Biochemist: A strand-borne tryptophan is the landmark of this site on Imm1, a bacterial immunity protein.

The target is MVHMSAPDDKFREVWVEAPEGQSLCALINGDVGWLMYLRESGDAGFSSRNPDYDGDPKATVEYCLSNGQRDEYPRLWALPVSTVERAVEFFRAKHAPPPFITWHNDSGDGTNIPPMD

The starting nanobody is QVQLVETGGGLVQPGGSLRLSCTASGFTFSSSSMNWVRQAPGKGLEWLSGIRSITDKPYYVDSVKGRFTISRDNAKNTLYLQMNSLQPDDTAVYFCARGNPYIVGEIERFAYWGQGTQVTVSS

This is the structural model for those sequences.
Amino acid sequence: MVHMSAPDDKFREVWVEAPEGQSLCALINGDVGWLMYLRESGDAGFSSRNPDYDGDPKATVEYCLSNGQRDEYPRLWALPVSTVERAVEFFRAKHAPPPFITWHNDSGDGTNIPPMD
Amino acid sequence: QVQLVETGGGLVQPGGSLRLSCTASGFTFSSSSMNWVRQAPGKGLEWLSGIRSITDKPYYVDSVKGRFTISRDNAKNTLYLQMNSLQPDDTAVYFCARGNPYIVGEIERFAYWGQGTQVTVSS
């Protein structure tokens, strides 16, 4: 087990698991967050992207997981926290990948998740 | 079918070194975080180290930092653990395990495990 100090309150890690086996994870740092969708246990999965981001392409966002893991990801992947929270609520209700999120396929298997109209 | 096979264990004297390998098949190796976990005699599972698919950033539990080095070769579908300065307390069965691309050290979320390789540190 990784032992680290408790994260700052701005960091949140949310997991929602559907009874059918799929799950959604949200990592939050204050006003932004990042999503991961897994089709089943062990899936390499899908992660969210933000095609509307027009800021510094070299900027990063740090996240801290509940196990103390800290890492930085491109800011251009990060979504407003309100969008992340909406995605979590969608998944809780529908047990499906939120269609208003742009998904990147991290498994390399060619599967697509259609964008929202 | 996912398969993970550990090799490189054995008997070594205190202060010695071993290099473990884990050969993977049946999945896209580069898209997964890969982890080393050990189980000492009569003890539970202890996560030691992980390496993420996205950044290749290594992570270690404090007790092995500076002594163990995790690495991987995506062209060979092989995960490595270089273990230096081994002590009797390092005696255990060592497993590799597949995680998702973003999270290391979440043992409960590992769906695929190797059979393990025995490491014995004894004078």

Structural biologist: Every structure and binding effect here is computed, not measured. Numbering runs sequentially along each chain, with no antibody scheme.

Biochemist: What does tyrosine 102 to serine do in the binder's CDR3?

Structural biologist: The calculation disfavors it. Tyr102 rests against target Trp34 and Met36 and hydrogen-bonds to Ser47 and Asp106. Serine is probably too short for that job, and the mutant cannot be placed reliably.

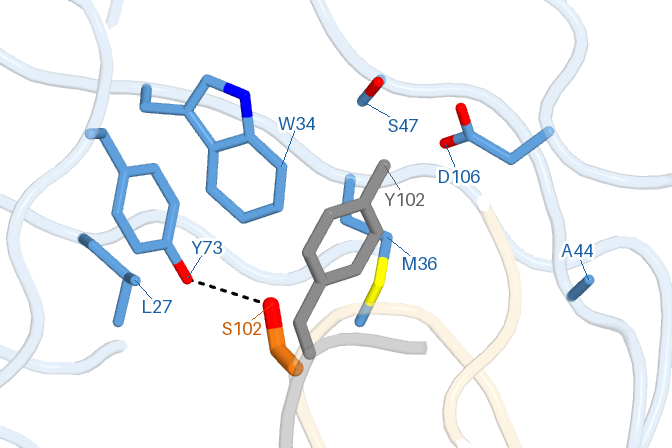
Tyrosine 102 (gray) to serine (orange), with target residues including Trp34, Ser47 and Asp106 in blue. Only one of the repeated predictions is pictured each time, with dashes for its possible hydrogen bonds; the text follows the consensus of the predictions, so the two can differ.

Biochemist: And tyrosine 102 to arginine, arginine 109 to tyrosine and tyrosine 112 to glutamate?

Structural biologist: Also disfavored. They remove the ring at 102 and Arg109's salt bridge to target Glu17, but the resulting pose is uncertain and no single mutation can be blamed.

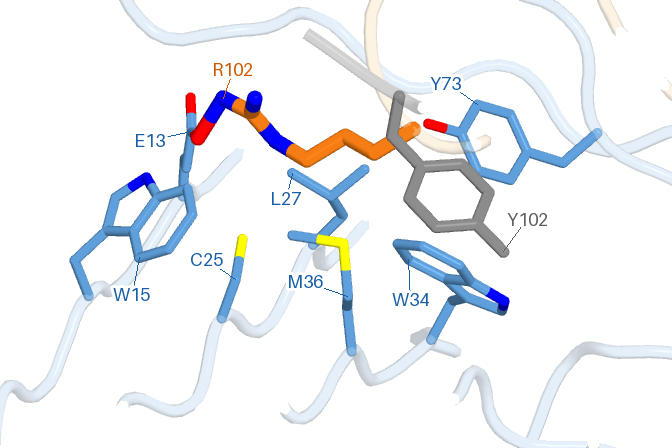
Tyrosine 102 to arginine, near target Trp34 and Met36.

Biochemist: Proline 101 to isoleucine, valine 104 to histidine and arginine 109 to methionine?

Structural biologist: That mutant is disfavored. The original residues engage target Ala44, Asn67, Gln69, Trp15 and Glu17; without a dependable pose, I cannot say what their replacements do.

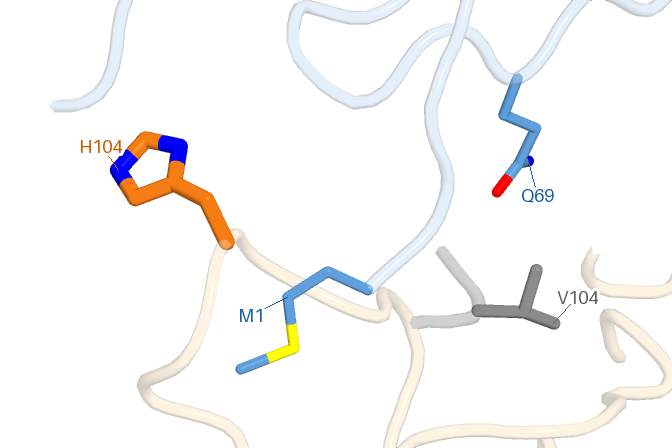
Valine 104 to histidine, overlaid on the earlier pose near target Gln69.

Biochemist: What about glutamate 106 to leucine?

Structural biologist: It is favored and becomes the current lead. Glu106 sits near target Glu13, whereas leucine leans on the landmark, Trp15. Trading repulsion for hydrophobic contact plausibly outweighs the hydrogen bonds lost elsewhere.

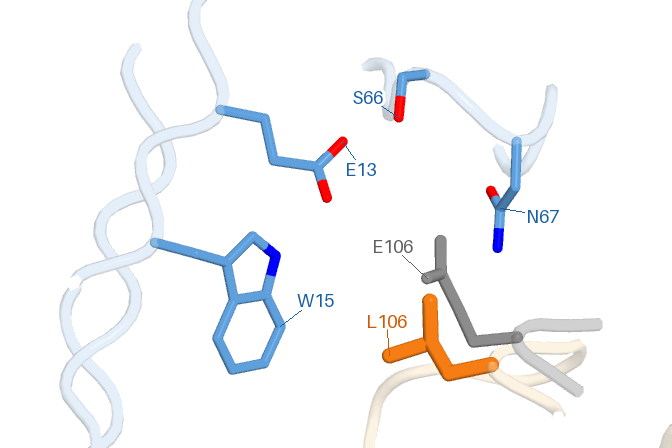
Glutamate 106 to leucine, beside target Glu13 and Trp15.

Biochemist: Arginine 109 to leucine?

Structural biologist: The calculation disfavors this. Leucine keeps contact with target Trp15 and gains a backbone hydrogen bond to Gly42, apparently too little to repay the lost Glu17 salt bridge.

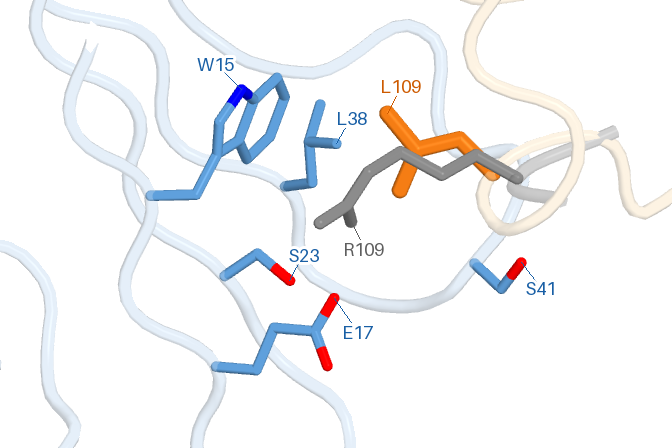
Arginine 109 to leucine, near target Trp15 and Glu17.

Biochemist: Arginine 52 to asparagine in CDR2, with isoleucine 103 to tyrosine and valine 104 to leucine?

Structural biologist: Favored, so all three carry forward. Asn52 replaces a salt bridge to target Asp71 with hydrogen bonds to Asp71 and Tyr73. Tyr103 retains contact with target Leu65 and adds hydrogen bonds to Glu13 and Ser66, while Leu104 settles against target Gln69. The credit cannot be divided.

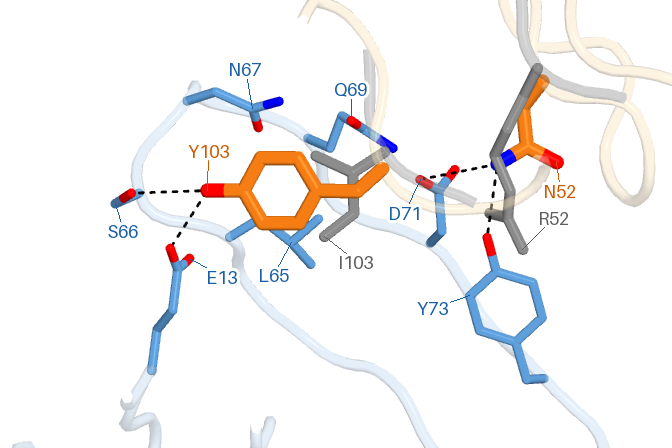
Isoleucine 103 to tyrosine and arginine 52 to asparagine, with target Glu13, Ser66 and Asp71.

Biochemist: Phenylalanine 110 to leucine with alanine 111 to tyrosine?

Structural biologist: The pair is disfavored. Position 110 loses its faint contact with target Gly42, while Tyr111 reaches target Ser41 as well as Gly42. The binder shifts and sheds hydrogen bonds elsewhere, which may be the cost.

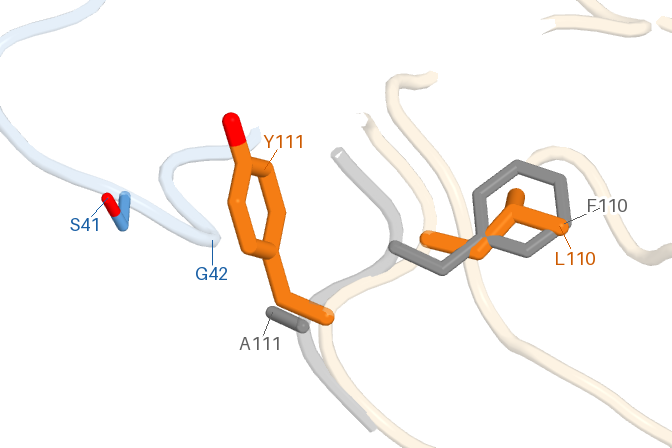
Alanine 111 to tyrosine and phenylalanine 110 to leucine near target Ser41 and Gly42, old binder overlaid on the new pose.

Biochemist: How does leucine 104 to phenylalanine fare?

Structural biologist: It is disfavored. Local contacts with target Asn67 and Gln69 survive, but others go, including binder Leu106 against target Trp15. The bulkier ring may unsettle the loop.

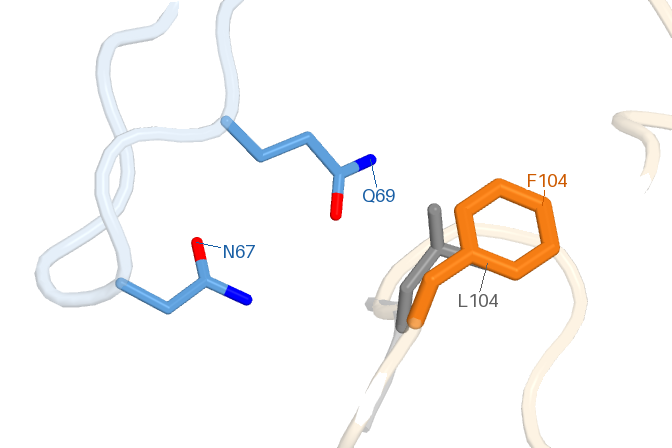
Leucine 104 to phenylalanine, beside target Asn67 and Gln69.

Biochemist: And arginine 109 to leucine on this background?

Structural biologist: The calculation is about neutral, so arginine stays. Leucine gives up bonds to target Glu17 and Ser23 and only grazes Leu38 and Gly42. The contacts don't explain why that costs so little.

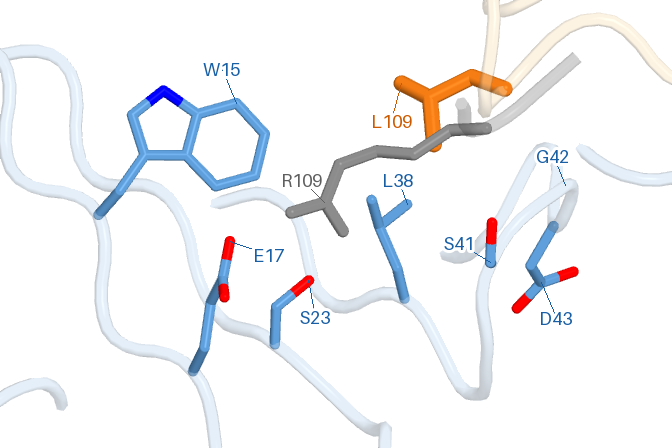
Arginine 109 to leucine, with target Glu17, Ser23 and Leu38.

Biochemist: Threonine 55 to serine, in CDR2?

Structural biologist: This is favored and joins the current lead. Threonine hydrogen-bonds to target Asp71, which serine merely brushes, so any benefit seems indirect: binder Tyr102 gains a hydrogen bond to target Ser47, and binder Asn100 meets target Met36.

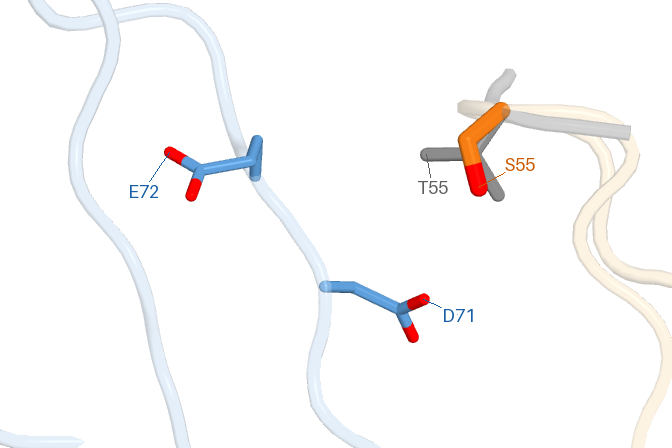
Threonine 55 to serine, near target Asp71 and Glu72.

Biochemist: Glycine 105 to histidine?

Structural biologist: Disfavored. Histidine adds contact with target Asn67 where glycine has no steady partner, but contacts with Asp71, Ser41 and Leu38 are lost elsewhere. Perhaps the loop needs glycine's flexibility.

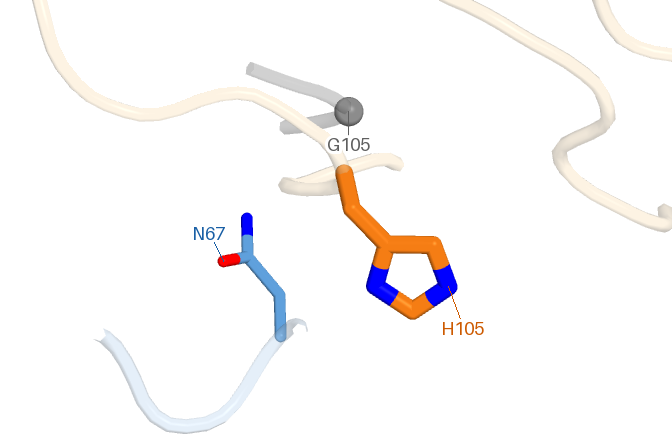
Glycine 105 to histidine, beside target Asn67.

Biochemist: What if phenylalanine 29 to valine, in CDR1, accompanies glycine 105 to histidine?

Structural biologist: The calculation disfavors that too. Neither residue at 29 steadily touches the target, and His105 only skims target Asn67.

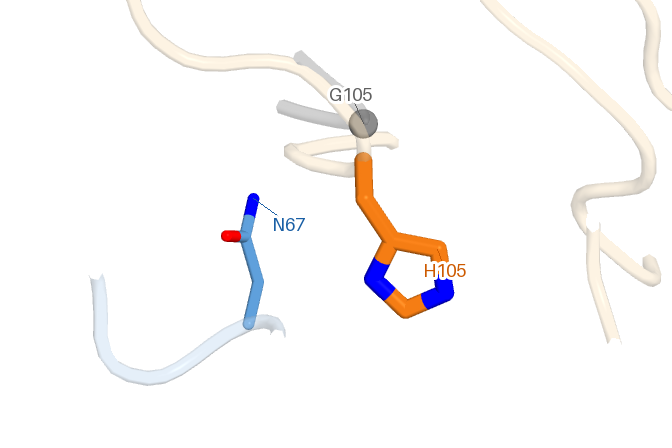
Glycine 105 to histidine in the double mutant, with target Asn67.

Biochemist: Arginine 109 to leucine, with Ser55 now present?

Structural biologist: Essentially a tie, leaving the current lead unchanged. New contact with target Ser41 may offset losing Glu17, Ser23 and Leu38.

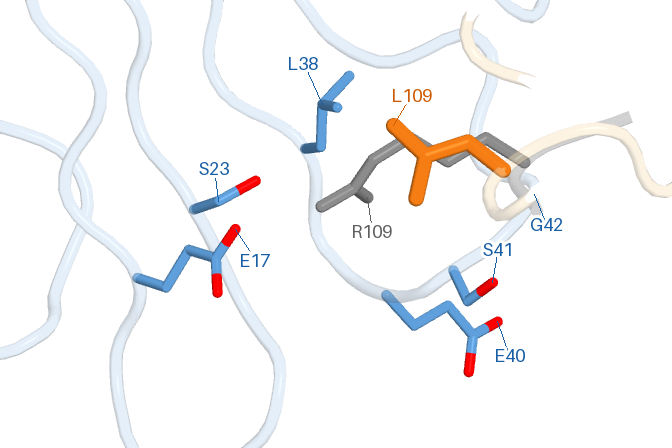
Arginine 109 to leucine, near target Glu17 and Ser41.

Biochemist: Leucine 104 to threonine?

Structural biologist: It is strongly disfavored. The backbone hydrogen bonds to target Asn67 and Gln69 disappear and the binder shifts. Valine, also beta-branched, makes those bonds in the starting design, so threonine's polarity is a likelier cause than its shape.

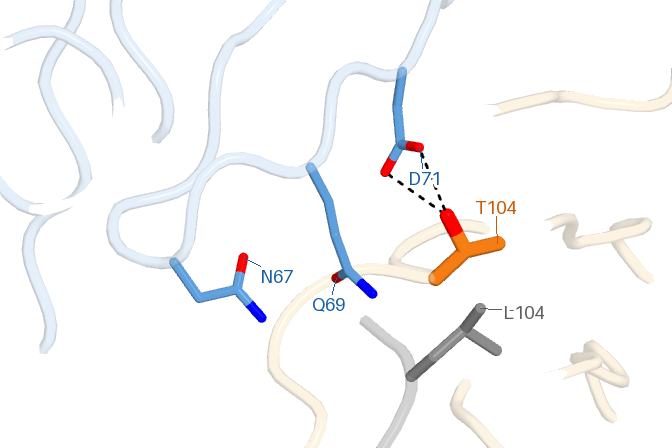
Leucine 104 to threonine, with target Asn67 and Gln69.

Biochemist: Serine 33 to glycine in CDR1, plus arginine 109 to leucine?

Structural biologist: The calculation favors the pair, and both are kept. Leu109 exchanges arginine's contacts for target Ser41 and a backbone hydrogen bond with Gly42. Since leucine alone is neutral here, Gly33 seems to matter, alone or in combination, though position 33 has no steady target contact to explain it.

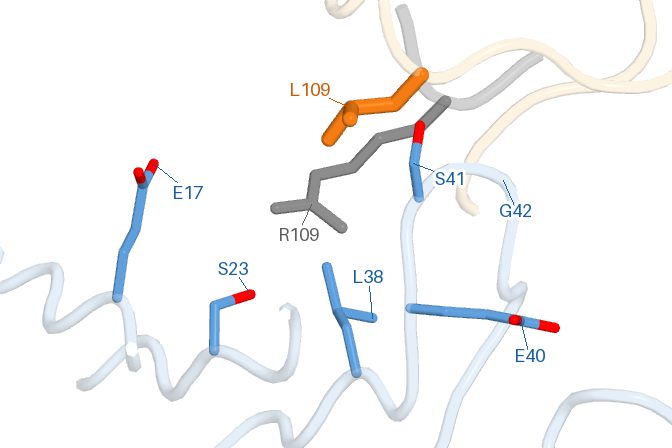
Arginine 109 to leucine, beside target Ser41 and Gly42.

Biochemist: Phenylalanine 29 to valine by itself?

Structural biologist: Heavily disfavored. Neither side chain holds the target, yet the binder moves and its Lys57 and Tyr59 lose hydrogen bonds to the target Arg70 backbone. Phe29 probably supports the nanobody's own loop structure.

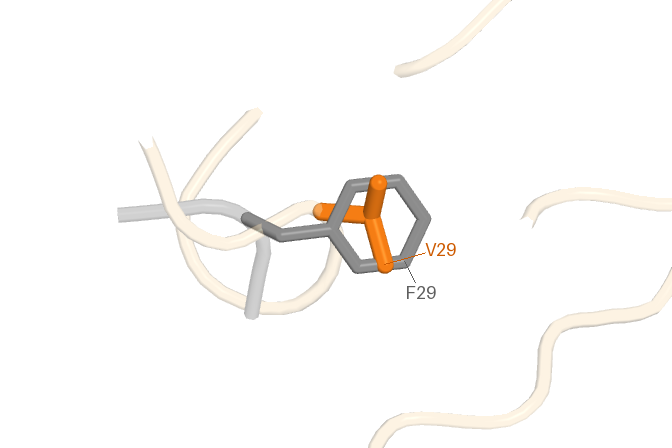
Phenylalanine 29 to valine, old binder overlaid on the new pose, with no target residue nearby.

Biochemist: Tyrosine 103 to phenylalanine?

Structural biologist: This mutant is disfavored. Phenylalanine finds hydrophobic company in target Cys25, Leu27 and Trp34 but forfeits the hydrogen bonds to Glu13 and Ser66, suggesting the hydroxyl is worth more.

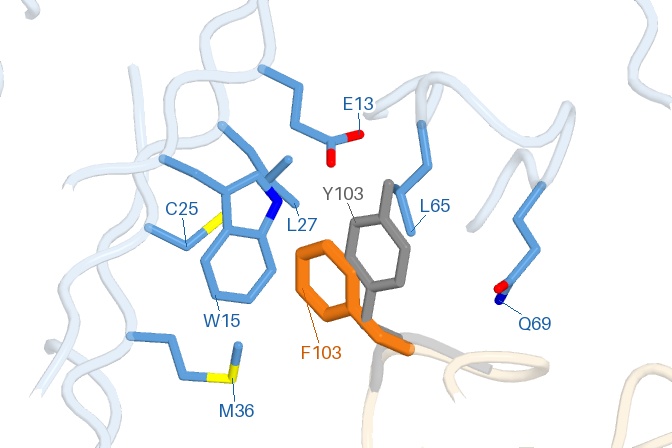
Tyrosine 103 to phenylalanine, among target Glu13, Trp15 and Leu27.

Biochemist: Asparagine 100 to methionine?

Structural biologist: The calculation strongly disfavors it. Asparagine lies against target Met36, whereas methionine meets Trp34 in a different binding arrangement. The longer side chain may not fit the original one.

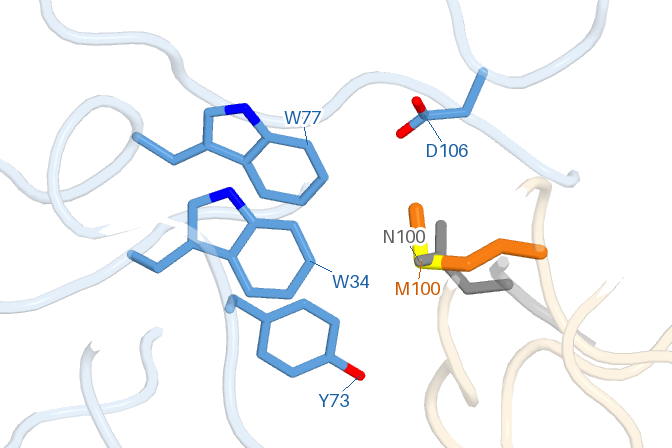
Asparagine 100 to methionine near target Trp34, old binder overlaid on the new pose.

Biochemist: Which design comes out best?

Structural biologist: The current lead, strongly favored over the start in the predictions. It carries Gly33, Asn52, Ser55, Tyr103, Leu104, Leu106 and Leu109, and its interface is modelled with confidence.

Its sequence is QVQLVETGGGLVQPGGSLRLSCTASGFTFSSSGMNWVRQAPGKGLEWLSGINSISDKPYYVDSVKGRFTISRDNAKNTLYLQMNSLQPDDTAVYFCARGNPYYLGLIELFAYWGQGTQVTVSS

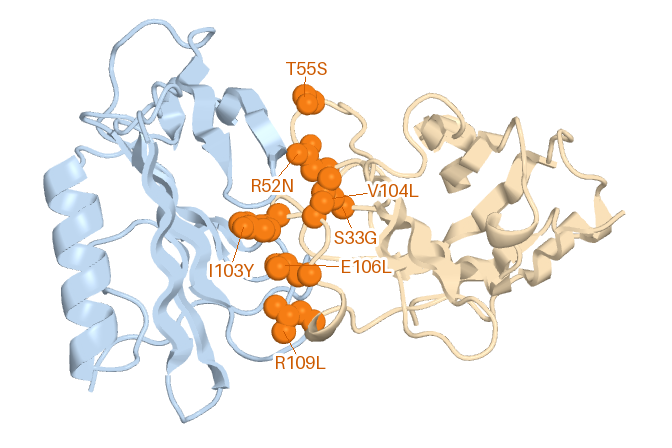
The final complex, target pale blue and binder pale orange, with mutated side chains as orange spheres.

Biochemist: So what does this target want?

Structural biologist: The predictions favor tyrosines at binder positions 102 and 103, combining ring contacts with hydrogen bonds: the first to target Ser47 and Asp106, the second to Glu13 and Ser66. They favor leucine at 104 against target Gln69, and at 106 against target Trp15. In CDR2, Asn52, Lys57 and Tyr59 supply hydrogen bonds along target Arg70 and Asp71, while binder Ile54 covers target Tyr73 and Trp77. Leucine at 109 depends on context and is favored only alongside Gly33.

They argue against an acid near target Glu13, threonine or phenylalanine at 104, and methionine at 100. Binder Phe29 and Gly105 are best kept, even though neither steadily touches the target.